Student: The binder covers a mostly helical surface of a DUF3791 domain-containing protein from the FCB group of bacteria.

The target sequence is: MTDASKQILKSAKCARVIACISDMFHVSLQEATDIYYESETADLIDDGVADLHCRSDKYLATEIWAEYTEKTRSEN

The starting design, a 92-residue minibinder, is: NLLKELLEKFKKFVNEVKSGGKSKEIKEEAKKLKKDPKAPELKKFANKAFIDASSKIQKLSKSDDAPDKEVIRKLKKKLQMFMGLLILADLA

Folding the sequences together gives this model.
Amino acid sequence: MTDASKQILKSAKCARVIACISDMFHVSLQEATDIYYESETADLIDDGVADLHCRSDKYLATEIWAEYTEKTRSEN
Amino acid sequence: NLLKELLEKFKKFVNEVKSGGKSKEIKEEAKKLKKDPKAPELKKFANKAFIDASSKIQKLSKSDDAPDKEVIRKLKKKLQMFMGLLILADLA
Repeated sequence: MTDASKQILKSAKCARVIACISDMFHVSLQEATDIYYESETADLIDDGVADLHCRSDKYLATEIWAEYTEKTRSEN
Repeated sequence: NLLKELLEKFKKFVNEVKSGGKSKEIKEEAKKLKKDPKAPELKKFANKAFIDASSKIQKLSKSDDAPDKEVIRKLKKKLQMFMGLLILADLA
């Protein structure tokens, strides 16, 4: 598998997680994208930490949302 | 500049995939995207978001201020994701 193909598959995974955030938590795709890329979890997924990139889209969306709500609740 | 480098990398990705670099996994992902009822919305969003992110990087490249490296890093990741998604949508 080429490096370009691996990047495309990473892109597909990322897009699916963002879509899950949007659907599960009723935010726009733009809002879900911002939430995704402001999370530390997204960096861990991209780096393959603890095989996070192998976890389900729903699992990862839930983790990212939990991180986001914790930050928002604690007054930024 | 940074935007030019990213666009050249994007063109290389497209050419590699179209000229025979497609894997079974890429074909499966393209087929999944084609069947997804949200695919038209995702494609429309990815196209707009790619243009928006490209414009922001270009503006930061022209700025005299030292841009926040974290902001640049995240914009680059966004562009790479949207490029990949648009390539998949084109294959679907």

What does that surface offer?

Tutor: The target has a nonpolar stretch around Ile8, Leu9, Ala12 and Ala15, with Arg16 beside it. Leu29 and Tyr37 offer further packing, and Asp34, Asp43 and Asp46 face basic residues on the binder's fourth helix. All structures and outcomes here are computed rather than measured, with each change in binding inferred from how a predicted interface is rated.

Student: Each round makes substitutions in the parent, the best binder so far. What does E41D do?

Tutor: It ranks level with the parent, which stays. Binder Glu41, in helix 3, rests against target Leu29, and the shorter aspartate hardly reaches it. That contact seems to matter little.

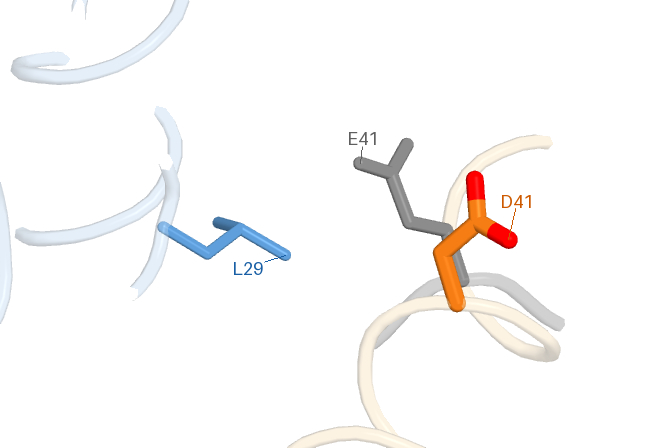
E41D beside target Leu29, with the old side chain gray, the new one orange and target residues blue. Each close-up shows one of several predicted models, with close polar atoms joined by dashes; the text counts only contacts that most of the models share.

Student: And Q80K/L85V, both in helix 4?

Tutor: The rank is about the same, so neither is kept. Lys80 preserves the backbone hydrogen bond to target Ser11 and adds packing against Gln7, while the smaller Val85 only grazes Ala15, where leucine packed. Binder Leu42 also loses target Leu29, and binder Lys78 its salt bridge to Asp34. The changes may offset one another.

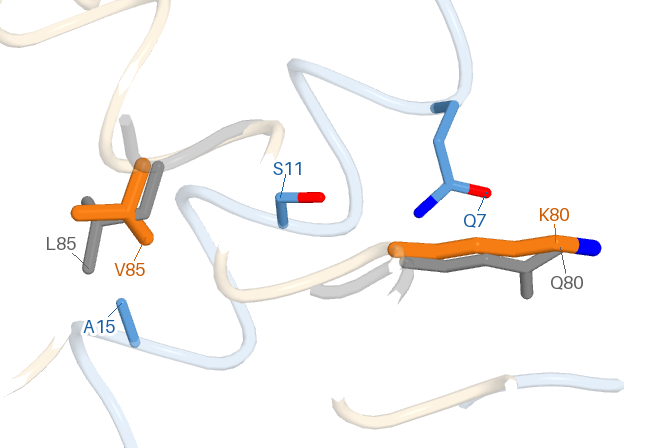
Q80K/L85V with target Gln7, Ser11 and Ala15.

Student: What about K4S/G84A?

Tutor: This pair ranks higher and becomes the parent. Binder position 4 has no steady target contact either way. In helix 4, Gly84 only brushed target Ile8 and Ser11, whereas alanine packs against Ile8. Its methyl may fill a small gap and steady the helix, though the credit can't be separated from K4S. The gain comes despite binder Gln80 losing its hydrogen bond and Met81 losing target Cys14 and Tyr37.

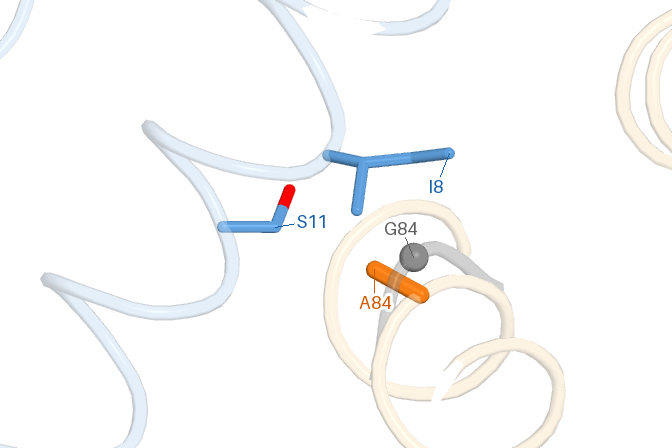
G84A with target Ile8 and Ser11.

Student: How does I26M/K77R fare?

Tutor: It is expected to hurt, and is dropped. In helix 2, Met26 holds target Ser5 and Ile8 but loses isoleucine's contact with Leu9. In helix 4, Arg77 keeps lysine's salt bridges to target Asp43 and Asp46. The lost nonpolar packing is the more visible suspect, but either substitution could be responsible.

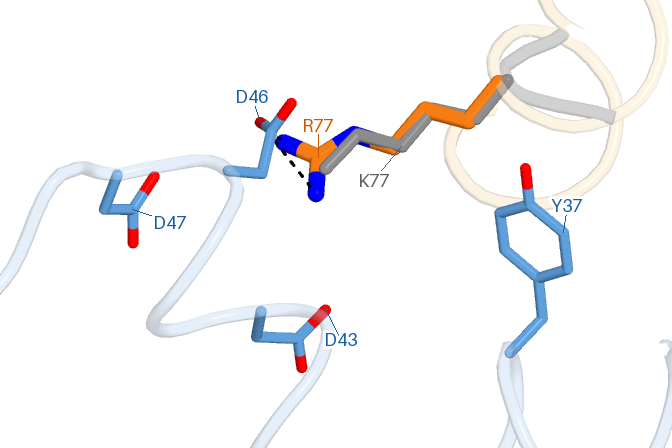
K77R with target Tyr37, Asp43, Asp46 and Asp47.

Student: What happens with F13I/E29K?

Tutor: It ranks far lower, with no reliable placement of the binder. In the parent, Phe13 of helix 1 lies against target Ala4 and Gln7, while Glu29 of helix 2 packs against Leu9 and Ala12 and pairs with Arg16. Lysine would turn that attraction into repulsion, although the branched Ile13 may also fit poorly.

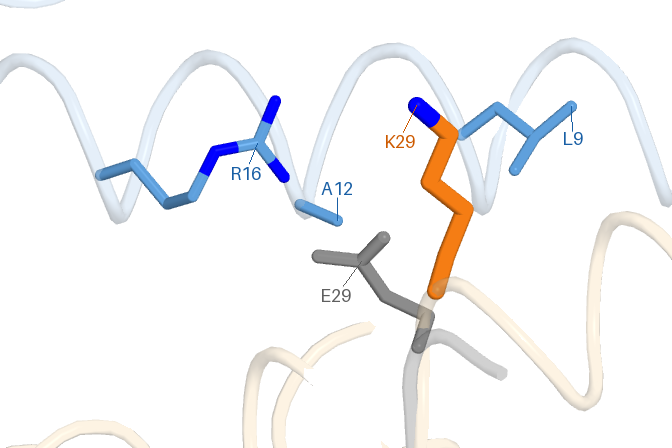
E29K with target Leu9, Ala12 and Arg16.

Student: And M81E/L88N in helix 4?

Tutor: These are expected to hurt badly, and the model finds no convincing complex. Binder Met81 normally sits against target Ser11 and Ala15, and Leu88 against Ile8. A charge and an amide there would probably give up water without finding enough polar partners.

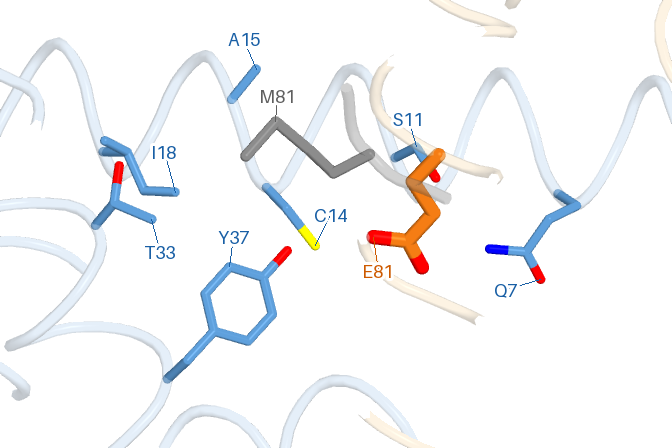
M81E, laid onto the earlier design's pose, with target Ser11, Cys14, Ala15 and Tyr37.

Student: What does A84R/L85D bring?

Tutor: A much lower rank, and an uncertain binding arrangement. The parent's Ala84 and Leu85 cover target Ile8 and Ala15. Arginine may be too large for alanine's space, and aspartate would put a charge against a methyl group.

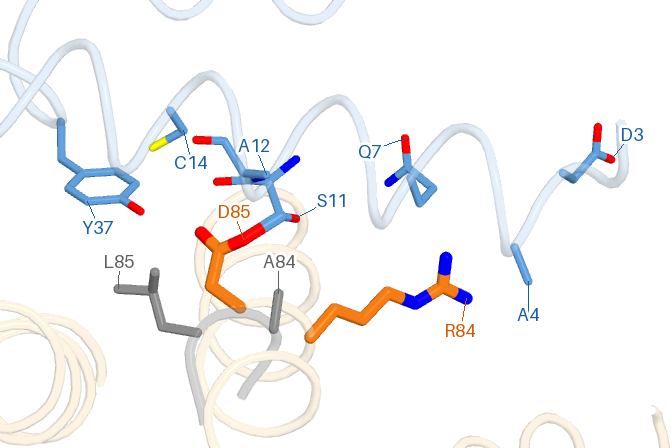
A84R/L85D with target Gln7, Ser11, Ala12 and Tyr37.

Student: How about A49L/M81R?

Tutor: It also falls far below the parent, without a dependable pose. Ala49, in helix 3, has no steady target contact, so leucine might crowd the binder itself. Arg81 would bring a charge to target Ser11 and Ala15. Both charges tried at 81 accompany large losses, suggesting a nonpolar preference, though neither appears alone.

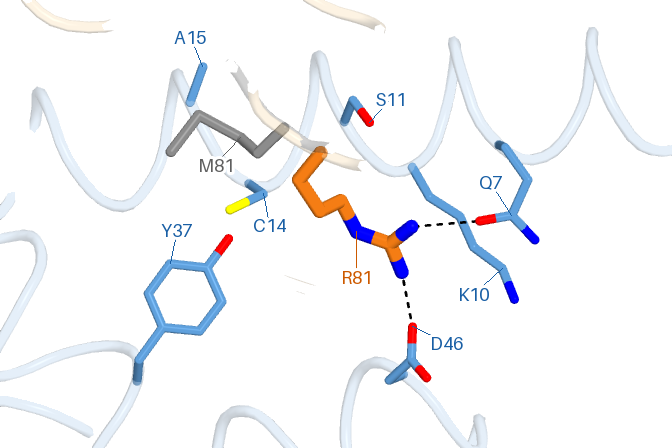
M81R with target Ser11, Cys14, Ala15 and Tyr37.

Student: What comes of F45W/K74N?

Tutor: It ranks lower, so the parent stands. In helix 3, Phe45 packs against target Leu29 and Gln30, while tryptophan trades Gln30 for Ile18 and Thr33. In helix 4, Asn74 nearly loses lysine's contact with target Tyr37. Binder Met81 gains packing, but the salt bridges from Arg73 to target Asp43 and from Lys77 to Asp46 disappear. The larger ring may shift the binder.

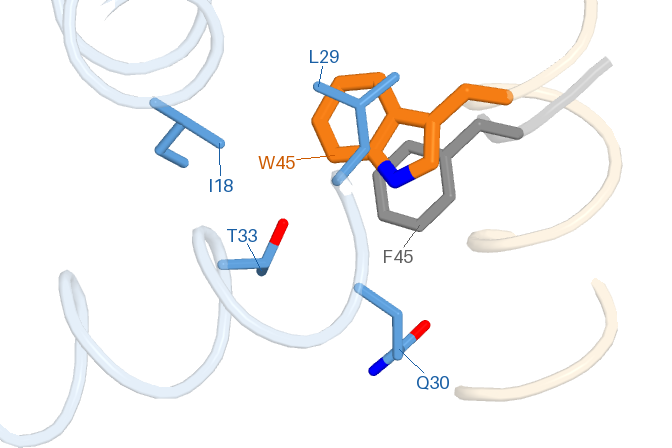
F45W with target Ile18, Leu29, Gln30 and Thr33.

Student: And K32R/K43V?

Tutor: The pair is expected to help, and both are carried forward. Binder Arg32, in helix 2, still places a positive charge near target Arg16, but now packs against it too. Flat guanidinium groups can stack despite their like charges. Binder position 43 has no steady target contact, though valine could contribute through helix 3.

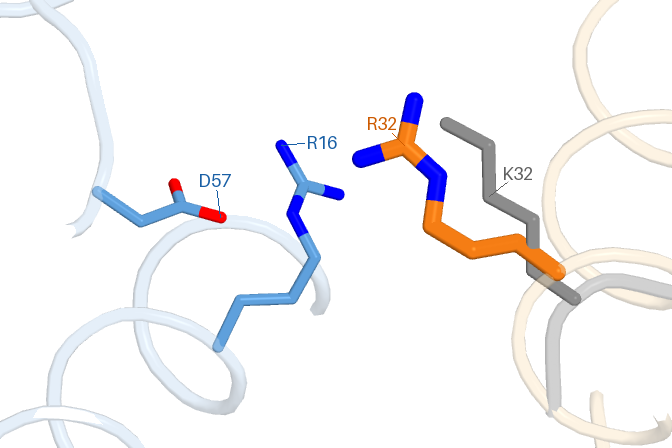
K32R with target Arg16 and Asp57.

Student: Where does F13M/Q80K land?

Tutor: About even with the parent, so it isn't adopted. Binder Met13 keeps target Ala4 and Ile8 but drops phenylalanine's contact with Gln7. Position 80 only skims target Gln7 and Ser11 with either side chain.

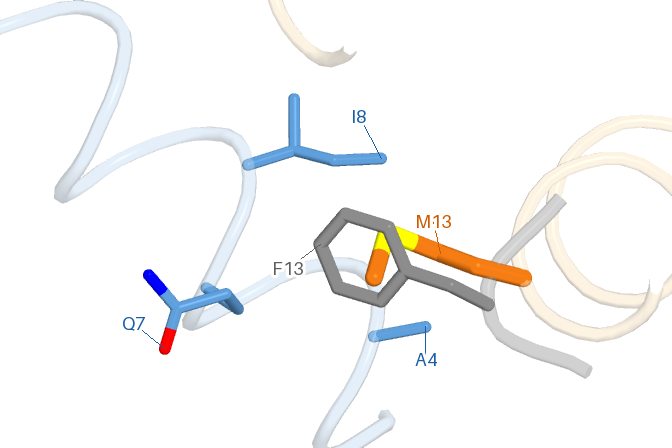
F13M with target Ala4, Gln7 and Ile8.

Student: What about F10Y/K78Y?

Tutor: It ranks far lower, and the complex becomes uncertain. Phe10, in helix 1, has no steady target contact. Lys78, in helix 4, lies along target Thr33 and Tyr37 and forms a salt bridge with Asp34. Tyrosine removes that charge pairing, while the new hydroxyl at 10 might disturb the binder's fold.

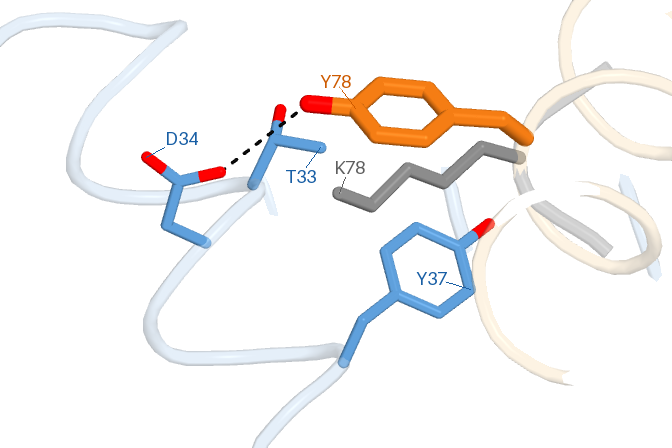
K78Y with target Thr33, Asp34 and Tyr37.

Student: What does K74L do alone?

Tutor: It leaves the rank essentially unchanged, and lysine stays. Leucine keeps the packing against target Tyr37 but gives up the salt bridge this parent makes to Glu38. That bridge looks dispensable when the packing survives.

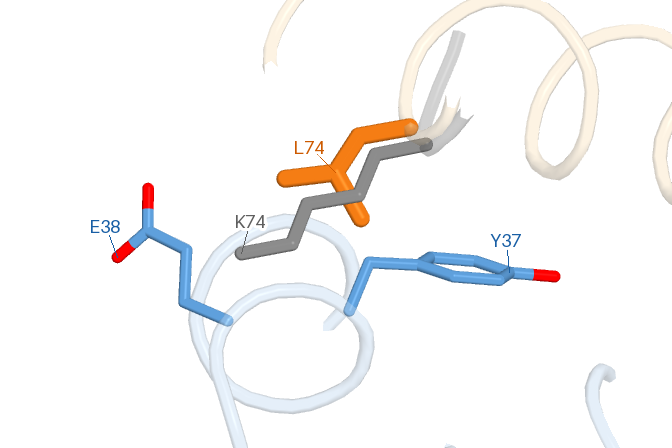
K74L with target Tyr37 and Glu38.

Student: And E16K/K78L?

Tutor: They are expected to hurt greatly, leaving no trustworthy pose. Binder Glu16, in helix 1, touches target Ala4, which says little about reversing its charge. Leu78 could supply nonpolar packing but cannot pair with target Asp34, a plausible source of the loss.

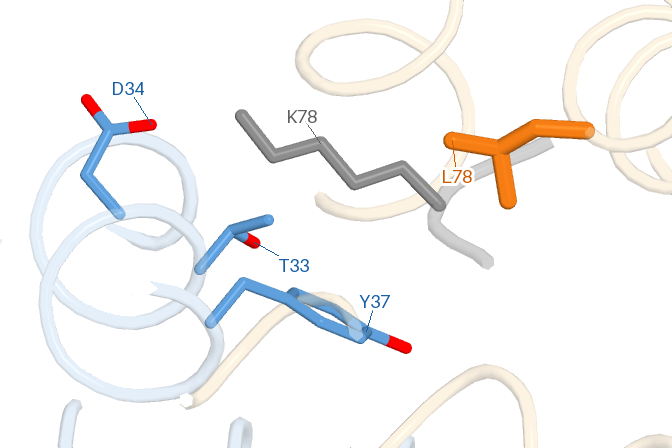
K78L, laid onto the earlier design's pose, with target Thr33, Asp34 and Tyr37.

Student: How does F45I/A84T compare?

Tutor: It ranks well below the parent, a large loss. Yet Ile45 keeps target Leu29 and Gln30 and adds Thr33, while Thr84 keeps Ile8 and adds Ser11. Other contacts rearrange, with binder Ile26 losing target Leu9 and Lys77 losing Tyr37 but gaining Asp47. The branched side chains may push the binder into a poorer fit, so touching more residues need not help.

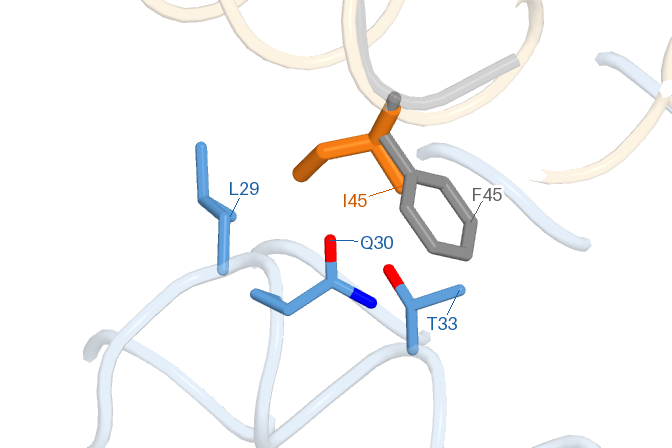
F45I with target Leu29, Gln30 and Thr33, the old binder laid onto the new pose.

Student: What about F13M by itself?

Tutor: It ranks higher and becomes the parent. Binder Met13 meets target Ala4, Gln7 and Ile8 just as phenylalanine did, and binder Val17 loses Ile8, so the contacts don't explain the gain. A flexible side chain may simply settle better. Its earlier pairing with Q80K made no difference, which suggests that Lys80 masked the benefit.

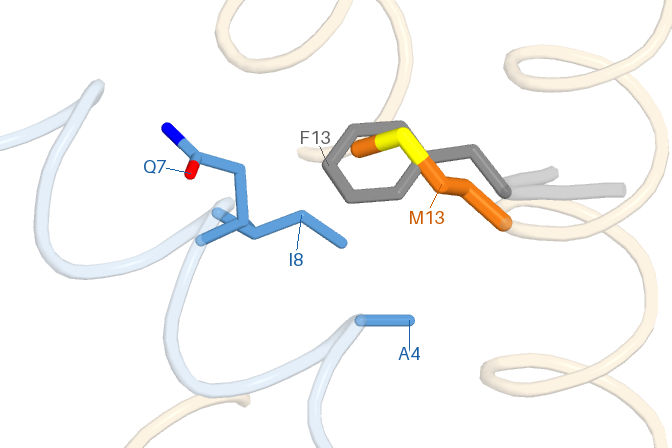
F13M with target Ala4, Gln7 and Ile8.

Student: What is the effect of K77F?

Tutor: It is expected to hurt substantially, and is set aside. The ring packs against target Tyr37 and Asp46, but lysine's salt bridges to Asp43 and Asp46 are gone, as is binder Lys74's to Glu38. This acidic patch appears to need a positive partner.

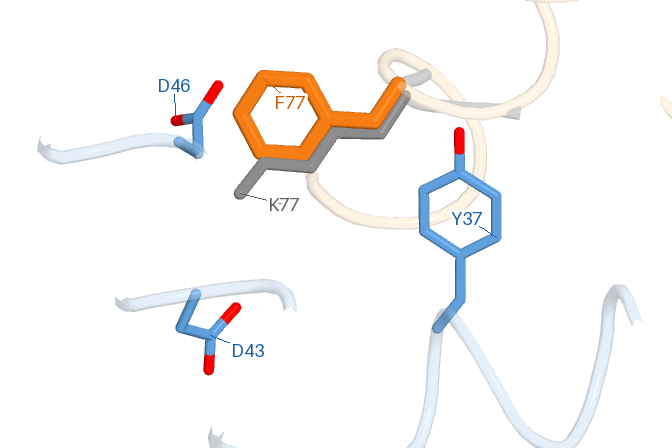
K77F with target Tyr37, Asp43 and Asp46.

Student: And K78Y on its own?

Tutor: It ranks far lower, so lysine remains. Tyrosine keeps the packing against target Thr33 and Tyr37 and even hydrogen-bonds to Asp34, but apparently cannot stand in for lysine. Lost charge would fit all three variants at 78. Bulk may matter too, since Q80K/L85V lost this salt bridge without falling in rank.

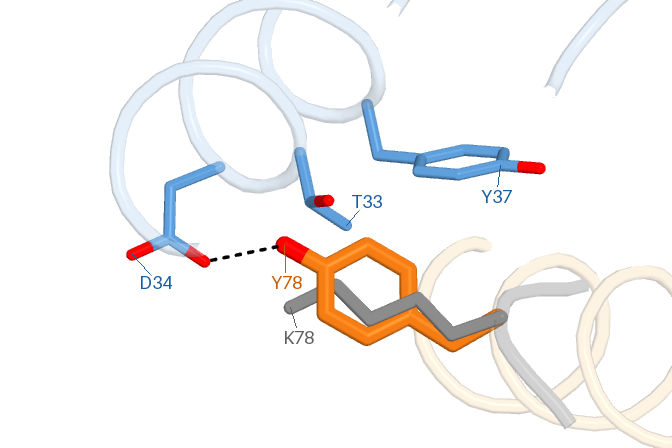
K78Y with target Thr33, Asp34 and Tyr37.

Student: Which design is best overall?

Tutor: The one carrying K4S/F13M/K32R/K43V/G84A. It ranks far higher than the start, and its predicted interface is confident.

Its sequence is: NLLSELLEKFKKMVNEVKSGGKSKEIKEEAKRLKKDPKAPELVKFANKAFIDASSKIQKLSKSDDAPDKEVIRKLKKKLQMFMALLILADLA

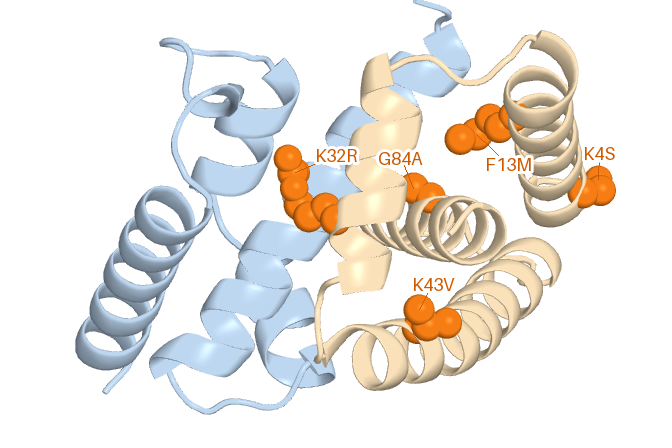
The final complex, with the target pale blue, the binder pale orange and side chains that differ from the start as orange spheres.

Student: So what does this target want from a binder?

Tutor: The predictions favor close nonpolar packing over target Ile8, Leu9 and Ala15, supplied by binder Met13, Ile26, Met81, Leu85, Ile87 and Leu88, with a small alanine at 84. Phe45 covers target Leu29, and Glu29 and Arg32 meet target Arg16. Lysines at 77 and 78 face target Asp43, Asp46 and Asp34 while packing against Tyr37. Binder positions 41 and 74 look more forgiving.

The clearest things to avoid are aromatic replacements for those two lysines, each predicted to be costly alone. The predictions also disfavor charged or polar groups at 81, 85 and 88, larger residues at 84, replacing Phe45 and a positive charge at binder position 29, though that evidence comes from paired substitutions.